Antibody changes against a DUF2218 protein

A tryptophan on a helix is the most distinctive residue of this site on a DUF2218 domain-containing protein from Chloroflexota. The binder is an antibody Fv.

Target: METNVLTAEATVATANASKIMKWLCGHFKMKVPAEYNDVSGHVNFPFGVCTMTATDTALLIRVQAPDAESFERVKLVVSDHLERFGRKEALTVVWQN

Starting design: VH: DVQLQESGPGLVKPSQSLSLTCTVTGYSITSIGTYNWIRQFPGNKLEWMGYIYFEDMTNYNPSLKSRISITRDTSKNQFFLQLNSVTTEDTATYYCAISTTSSSYWGQGTLVTVSA VL: DIVLTQSPTIMSVSPGEKVTLTCSASSSVGYSEDYWYQQKPGSSPKVWIYSDDILASGVPARFSGSGSGTSYSLTISSMEAEDAASYFCLQESYDLWTFGGGTKLELK

Predicted complex (target, then binder):
């Protein structure tokens, strides 16, 4: 029963992927466990996990959660913050399952 | 329409606790956003006090950290401010506010006077 | 700790004049997001400008914002009576909000 992990991915086109990822992870690290460097990030929310990879042209994002309520929550939290930090570039997140 | 309404005692004695309720309609407080308390002193200076985000995730102004608590009751769609050990310097208009990526909703404010 | 300085405290401007309000931060930090709020007597503050240059919904086109780093401004191309209000800058750094002291904008 406990192994039904839901996952989604998104690719956000930006030349500032590493900067935005570090802003996201730095923000979340104030409240939850997170580790990151210039190219990768990992955030452990109570309701799910977010991993990120920054390339020169995109921020690649993967989220996972153990149930549907948590899954919608982790997607919303990550997209809300990413779109806030990427406001000047008008970044949007589109999730693909 | 999103509406926020502050409520609570308008007069509090020094050394007691100030407790306020923000009642939210038209927006679920389980939705993404920060649920904030801001106060405005006589003379118009604004001070952000803190917010609650997710169930127990809070962030407080360092100047208030030892005296402040922000909580919520999702079944009533309300969030709360408690400020302990008040003095006359805590006399202000208190606002609740919701901040999202593109939106900002504020209550009308409630004056709290701290006086013997 | 970041201090936002708005000076002068009161500015008096004739109708039709160009107005520039400024806000200076005491230091530059990593992530920060800059805002302007308008407040009229008896009302709560309303966000006016996001991200130093994005007008909030319903804000007249005569308003604009600009700046970066430790200095940013709000400009009114031609002062109108309805623009008389107090204006506050705000800086958000990792979701910690710091308000400037405000400038009261009055008609002459």
């Amino acid at each position: 029963m406990e192994t039904n992990v839901l996952t989604a991915e998104a690719t956000v086109a930006t030349a500032n992927a590493s900067k935005i990822m570090k802003w996201l992870c730095g923000h979340f690290k104030m409240k939850v466990p997170a580790e990151y460097n210039d190219v990768s990030g990992h955030v452990n929310f109570p309701f799910g996990v977010c991993t990120m990879t920054a390339t020169d042209t995109a921020l690649l994002i993967r989220v996972q959660a153990p149930d549907a309520e948590s899954f919608e929550r982790v997607k919303l939290v990550v997209s809300d913050h990413l779109e806030r930090f990427g406001r000047k570039e008008a970044l949007t997140v589109v999730w693909q399952n | 329409d999103v509406q926020l309404q502050e409520s609570g005692p308008g007069l509090v004695k020094p050394s007691q606790s100030l407790s306020l309720t923000c009642t939210v309609t038209g927006y679920s407080i389980t939705s993404i956003g920060t649920y904030n308390w801001i106060r405005q002193f006589p003379g118009n200076k604004l001070e952000w006090m803190g917010y609650i985000y997710f169930e127990d995730m809070t962030n407080y102004n360092p100047s208030l950290k030892s005296r402040i608590s922000i909580t919520r009751d999702t079944s009533k769609n309300q969030f709360f401010l408690q400020l302990n050990s008040v003095t006359t310097e805590d006399t202000a208009t208190y606002y609740c506010a919701i901040s999202t990526t593109s939106s900002s909703y504020w209550g009308q404010g409630t004056l709290v006077t701290v006086s013997a | 700790d970041i201090v936002l300085t708005q000076s002068p405290t009161i500015m008096s401007v004739s109708p039709g004049e160009k107005v520039t309000l400024t806000c200076s931060a005491s230091s530059s930090v990593g992530y920060s997001e800059d805002y302007w709020y308008q407040q009229k007597p008896g009302s709560s503050p309303k966000v006016w400008i996001y991200s130093d240059d994005i007008l909030a919904s319903g804000v007249p086109a005569r308003f604009s914002g600009s700046g970066s780093g430790t200095s940013y401004s709000l400009t009114i191309s031609s002062m109108e009576a309805e623009d008389a209000a107090s204006y506050f800058c705000l800086q958000e750094s990792y979701d910690l909000w710091t308000f400037g002291g405000g400038t009261k904008l009055e008609l002459k």

Nothing here is measured: the structures are predicted, and each outcome comes from comparing those computed interfaces. Numbering runs sequentially along each chain. Binder residues are marked VH or VL, and unmarked ones are the target's. Each mutant is made from, and compared with, the best design so far, called the parent sequence.

Q: VL Tyr94, in CDR-L3, rests against His27 and Met30. After changing tyrosine 94 to leucine, is the binder predicted to hold the target as well as before?

A: Yes, and even better, so this becomes the parent sequence. The leucine settles against His81, Arg84 and Phe85, where a compact hydrophobic side chain probably fits better than a long ring. VH Ser99 gains a backbone hydrogen bond to Arg84, though hydrogen bonds to Arg87 and a salt bridge to Lys88 are lost.

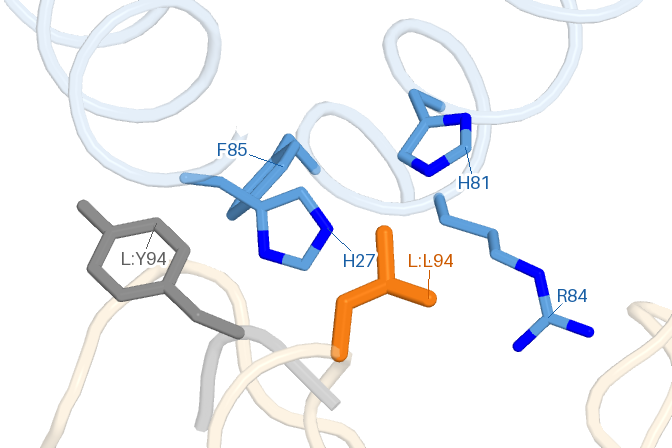
VL tyrosine 94 (gray, laid onto the new pose) to leucine (orange), with the target's His27, His81, Arg84 and Phe85 in blue. The close-ups each come from a single predicted structure, whose polar contacts are dashed; the description keeps to bonds found in a majority of the models.

Q: VH Phe54, in CDR-H2, leans on Val77. Would predicted binding be better or worse after changing phenylalanine 54 to aspartate?

A: Much worse, apparently. The mutant cannot be placed reliably on the target. This parent may depend on the ring's hydrophobic contact, which a small charged group cannot supply.

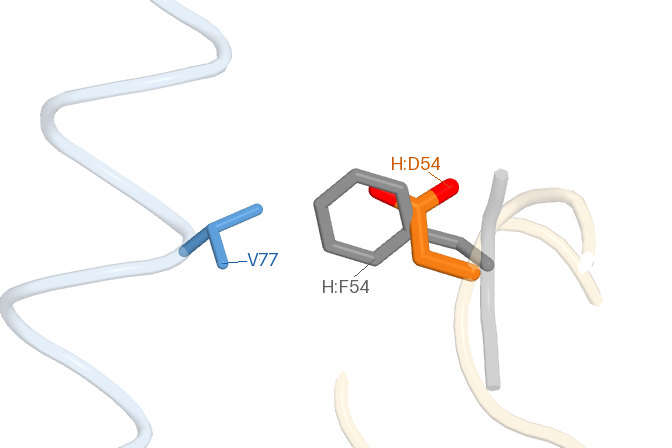
VH phenylalanine 54 to aspartate, laid onto the parent's pose, beside Val77.

Q: In the CDR1 loops, VH Ile32 touches Leu76 and Asp80, and VL Tyr31 touches Trp23 and Phe85. How should VH isoleucine 32 to arginine with VL tyrosine 31 to methionine rank in predicted binding?

A: About level with the parent, which stays. The arginine keeps the old contacts and forms salt bridges with Asp80 and Glu83, while the methionine reaches Ile20 as well as Trp23 and Phe85. Both seem adequate substitutes, although one could be masking the other's cost.

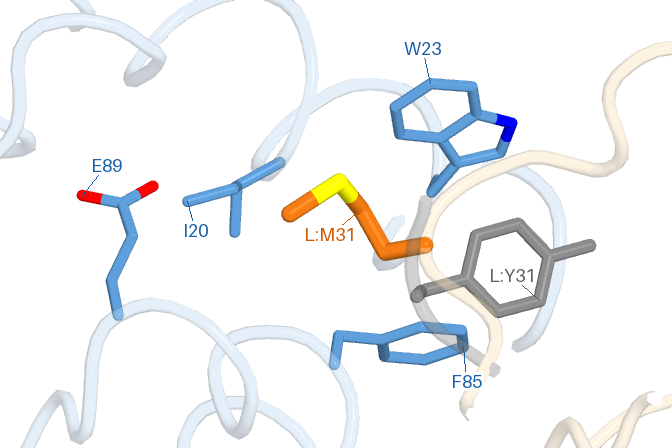
VL tyrosine 31 to methionine, with Ile20, Trp23, Phe85 and Glu89.

Q: VH Thr58 grazes Lys31, and VL Asp95 hydrogen-bonds to His27. If we introduce VH threonine 58 to alanine and VL aspartate 95 to asparagine, should we expect improvement?

A: No, expect a decline. The alanine's backbone bonds to Lys31, but the asparagine trades the His27 bond for contact with Met30, and VL Leu94 leaves His81. A carboxylate may suit the histidine better than an amide does, but either change could be responsible.

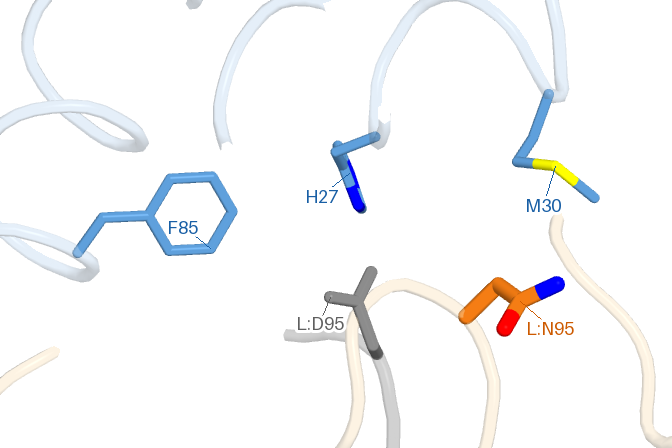
VL aspartate 95 to asparagine, with His27, Met30 and Phe85.

Q: VH Ile32 meets Leu76 and Asp80, and VH Thr101, in CDR-H3, lies along Arg84. Does predicted binding get worse or better with isoleucine 32 to valine plus threonine 101 to serine?

A: Worse, most likely. The serine keeps Arg84 and adds a backbone hydrogen bond to Arg87, but the shorter valine reaches only Asp80. Losing Leu76 is a plausible cost, though the changes are not tested apart.

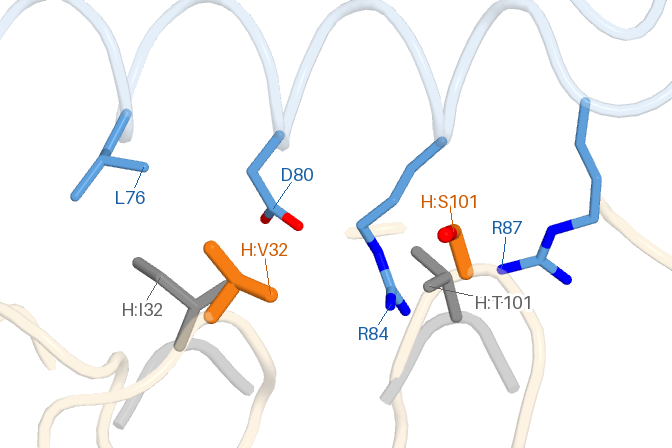
VH threonine 101 to serine and isoleucine 32 to valine, with Leu76, Asp80, Arg84 and Arg87.

Q: VH Gly33, in CDR-H1, only brushes Arg84. With glycine 33 to arginine, does the modelled binder hold on as well as before?

A: No, far less well, and no dependable complex emerges. A long positive side chain may crowd the interface and repel Arg84, or the loop may need glycine's flexibility.

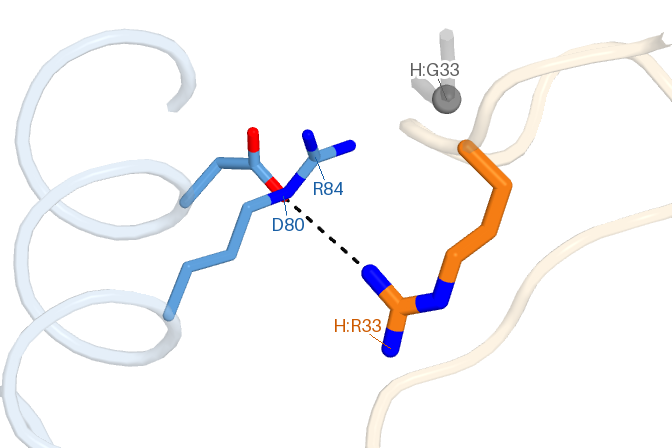
VH glycine 33 to arginine, near Asp80 and Arg84.

Q: VH Phe54 contacts Val77, and VL Tyr31 contacts Trp23 and Phe85. Would the binder be expected to bind better or worse after VH phenylalanine 54 to tyrosine and VL tyrosine 31 to aspartate?

A: Far worse, with its position on the target left uncertain. Putting a charge against the target's aromatic rings looks more disruptive than adding a hydroxyl, but the pair cannot settle the blame.

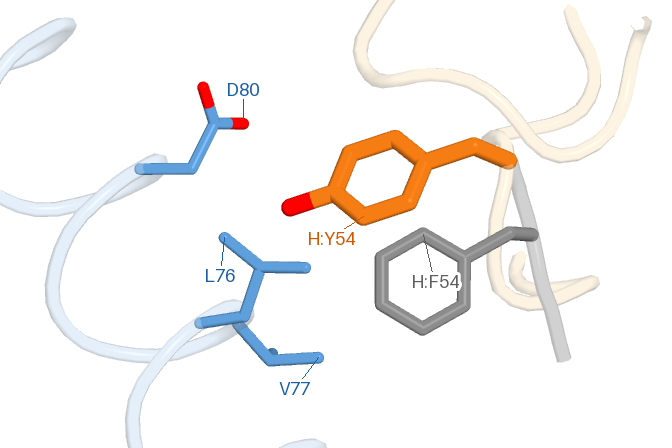
VH phenylalanine 54 to tyrosine, laid onto the parent's pose, with Leu76, Val77 and Asp80.

Q: VH Ile32 covers Leu76 and Asp80. Where should isoleucine 32 to glycine, by itself, rank in predicted binding?

A: Far below the parent. The prediction finds no convincing fit, presumably because the side chain is gone and nothing else makes up for its contact with this helix.

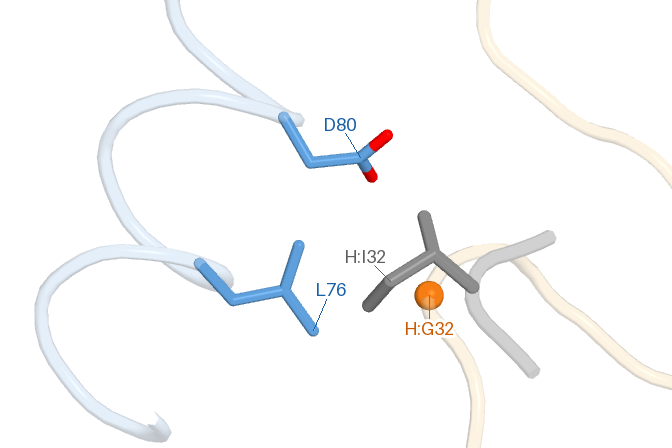
VH isoleucine 32 to glycine, with Leu76 and Asp80.

Q: VH Ser99, in CDR-H3, makes a backbone hydrogen bond to Arg84. Should we expect serine 99 to threonine to improve the binder?

A: No, a decline is predicted, and the binding arrangement becomes unclear. Threonine's branch may disturb the loop, but the contacts do not show why.

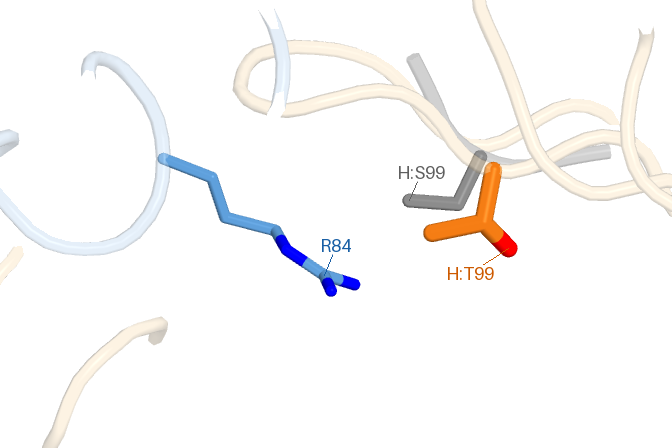
VH serine 99 to threonine, beside Arg84.

Q: VL Tyr35 has only a glancing contact with Arg87. Does modelled binding get worse or better with tyrosine 35 to aspartate?

A: Most likely neither, and the parent stays. The aspartate finds no lasting partner, although VL Asp52 regains its salt bridge with Lys88. An acid near an arginine apparently gains little unless it can reach it.

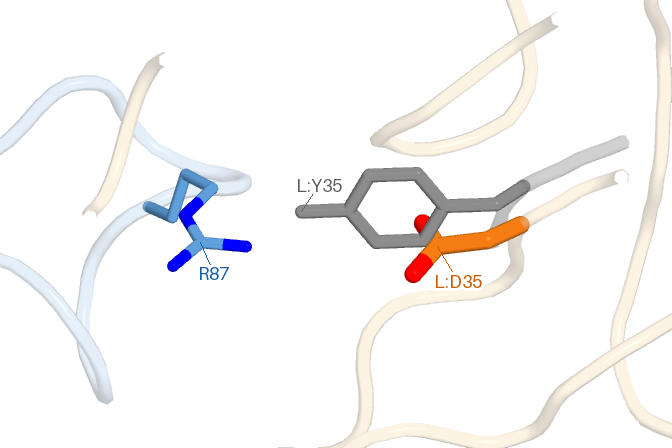
VL tyrosine 35 to aspartate, with Arg87.

Q: In CDR-H2, VH Tyr51 skims His27 and VH Thr58 skims Lys31. After tyrosine 51 to arginine and threonine 58 to isoleucine, is the predicted hold as good as before?

A: No, it is much poorer, and the complex is ill defined. Such light contacts explain little. A positive charge near Lys31 or a disturbed loop could be the cause.

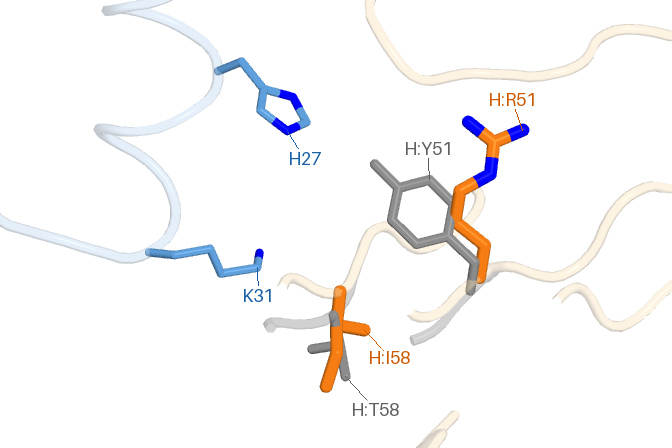
VH threonine 58 to isoleucine and tyrosine 51 to arginine, laid onto the parent's pose, with His27 and Lys31.

Q: VH Ile32 sits against Leu76 and Asp80, and VH Ser99 bonds to Arg84 through the backbone. Would predicted binding be better or worse after isoleucine 32 to tyrosine and serine 99 to glutamine?

A: Much worse, with no trustworthy placement. Since even threonine hurts at VH 99, the larger glutamine is a suspect, but the tyrosine may contribute too.

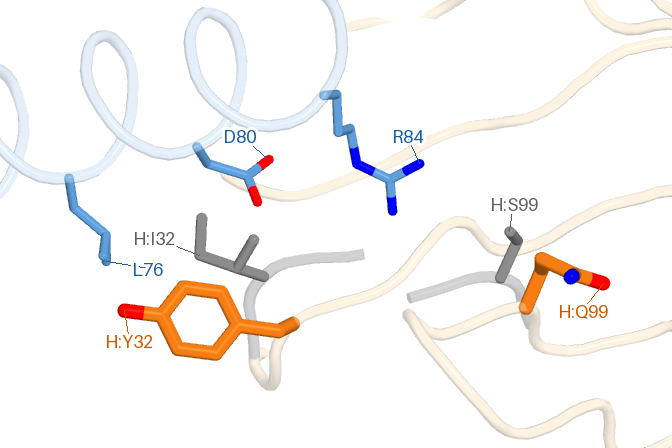
VH isoleucine 32 to tyrosine and serine 99 to glutamine, laid onto the parent's pose, with Leu76, Asp80 and Arg84.

Q: VH Asn59 lightly touches His27 and Lys31, as VL Gly30 does Trp23 and Lys88. How should VH asparagine 59 to aspartate with VL glycine 30 to valine rank in computed binding?

A: Far below the parent, and the docking is unreliable. The contacts offer no explanation, though a branched valine might strain CDR-L1.

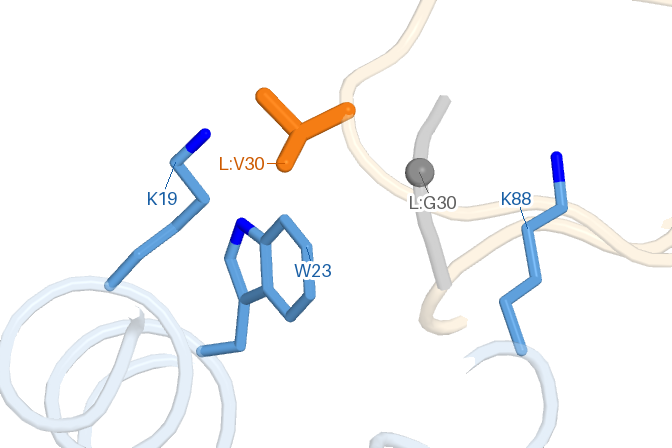
VL glycine 30 to valine, laid onto the parent's pose, with Lys19, Trp23 and Lys88.

Q: VL Leu94 nestles among His81, Arg84 and Phe85. If we introduce leucine 94 to glycine, should we expect improvement?

A: No, expect a decline. The glycine merely grazes Met30, and VH Ser99 loses its bond to Arg84, though hydrogen bonds to Arg87 return. With tyrosine and glycine both ranking below leucine, filling this spot seems to be what matters.

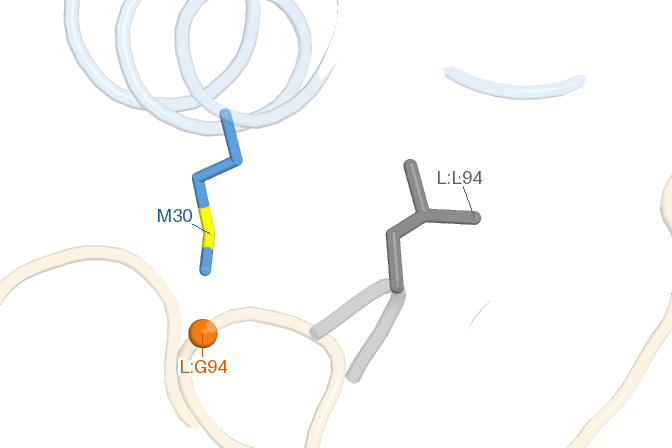
VL leucine 94 to glycine, with the old binder laid onto the new pose, near Met30.

Q: VH Ile32 contacts Leu76 and Asp80, while VH Thr34 scarcely reaches Arg84. Does predicted binding get worse or better with isoleucine 32 to glycine plus threonine 34 to tryptophan?

A: Far better, and this becomes the parent sequence. The tryptophan spreads across Asp80, His81 and Arg84, VH Tyr53 gains Val77, and VH Thr100 and Thr101 make backbone hydrogen bonds to Arg87. Because the glycine alone does badly, the broad indole ring appears to drive the gain. Whether it needs the room glycine leaves is untested.

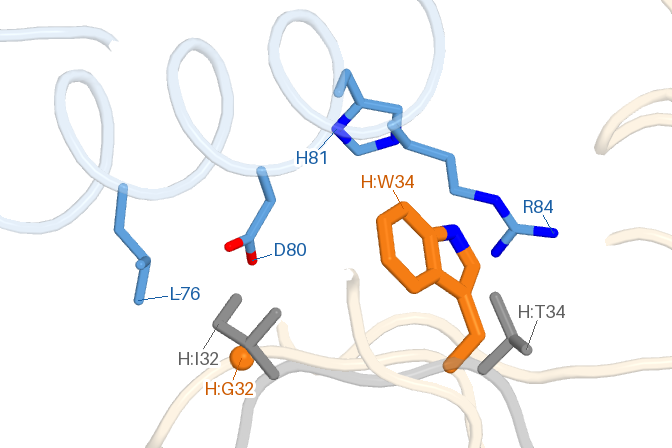
VH threonine 34 to tryptophan and isoleucine 32 to glycine, with Leu76, Asp80, His81 and Arg84.

Q: VL Tyr31 lies against Trp23 and Phe85. With tyrosine 31 to proline, is the binder predicted to hold on as well as before?

A: No, less well. Proline still touches both rings, but VL Tyr35 loses a hydrogen bond to Arg84 and VL Tyr50 comes away from Arg87. The smaller, rigid residue may cover less surface or shift the loop.

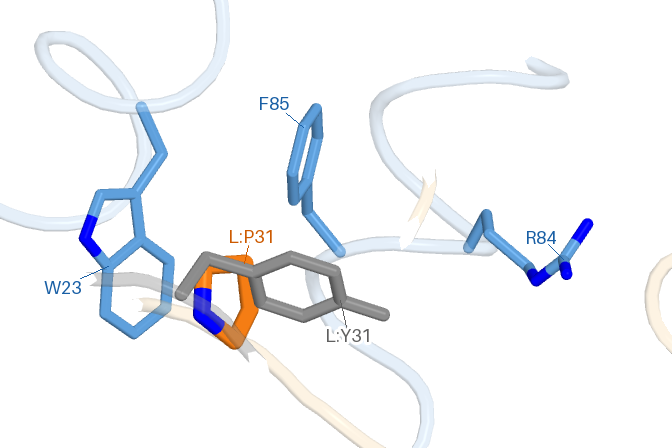
VL tyrosine 31 to proline, with Trp23, Arg84 and Phe85.

Q: VH Phe54 now rests on Leu76, and VL Gly30 just reaches Trp23. Would predicted binding be better or worse after VH phenylalanine 54 to aspartate and VL glycine 30 to glutamate?

A: Better, and both changes are kept. VH Asp54 and VH Asp56 form salt bridges with Arg73, the glutamate lies against Trp23, and VH Gly33 gains a backbone hydrogen bond to Asp80. The same aspartate does badly in the earlier parent, so perhaps VH Trp34 now anchors the binder enough to spare the phenylalanine. Neither change can be credited alone here.

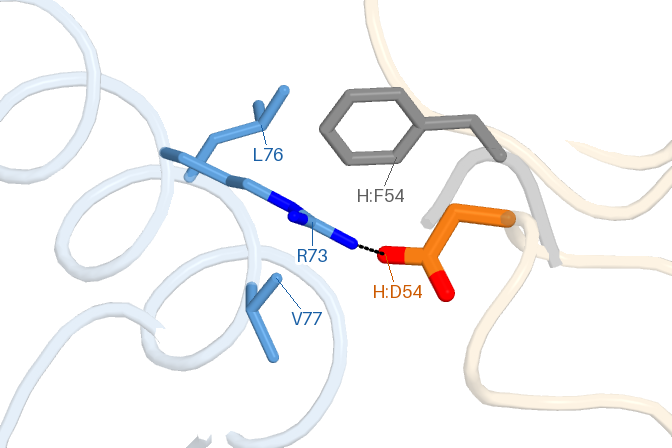
VH phenylalanine 54 to aspartate, with Arg73, Leu76 and Val77.

That mutant is the best design overall, with a confidently modelled interface and far better predicted binding than the start. It carries VH Gly32, Trp34 and Asp54, and VL Glu30 and Leu94.

Final design: VH: DVQLQESGPGLVKPSQSLSLTCTVTGYSITSGGWYNWIRQFPGNKLEWMGYIYDEDMTNYNPSLKSRISITRDTSKNQFFLQLNSVTTEDTATYYCAISTTSSSYWGQGTLVTVSA VL: DIVLTQSPTIMSVSPGEKVTLTCSASSSVEYSEDYWYQQKPGSSPKVWIYSDDILASGVPARFSGSGSGTSYSLTISSMEAEDAASYFCLQESLDLWTFGGGTKLELK

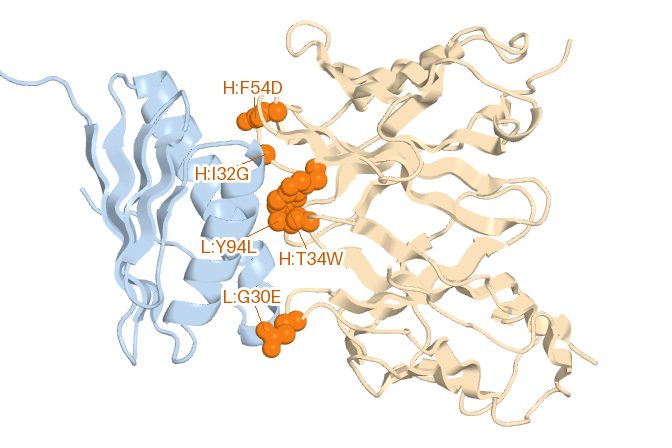
The whole final complex, target pale blue and binder pale orange, with side chains that differ from the start as orange spheres.

The predictions favor a binder that covers the target's helix from Val77 to Phe85: a large aromatic at VH 34 over Asp80, His81 and Arg84, VH Tyr53 beside it, and a compact hydrophobic residue at VL 94 against His81, Arg84 and Phe85. Trp23 and Phe85 appear to suit a sizeable uncharged partner at VL 31, such as tyrosine or perhaps methionine. Around this core, the favored design places acids where they reach a partner: VH Asp54 and Asp56 at Arg73, VL Glu92 at Arg84, and VL Asp95 at His27.

The predictions argue against arginine at VH 33, enlarging VH Ser99, glycine at VL 94, and proline or possibly aspartate at VL 31. They also discourage removing the hydrophobic side chains at VH 32 and 54 unless other contacts make up the loss.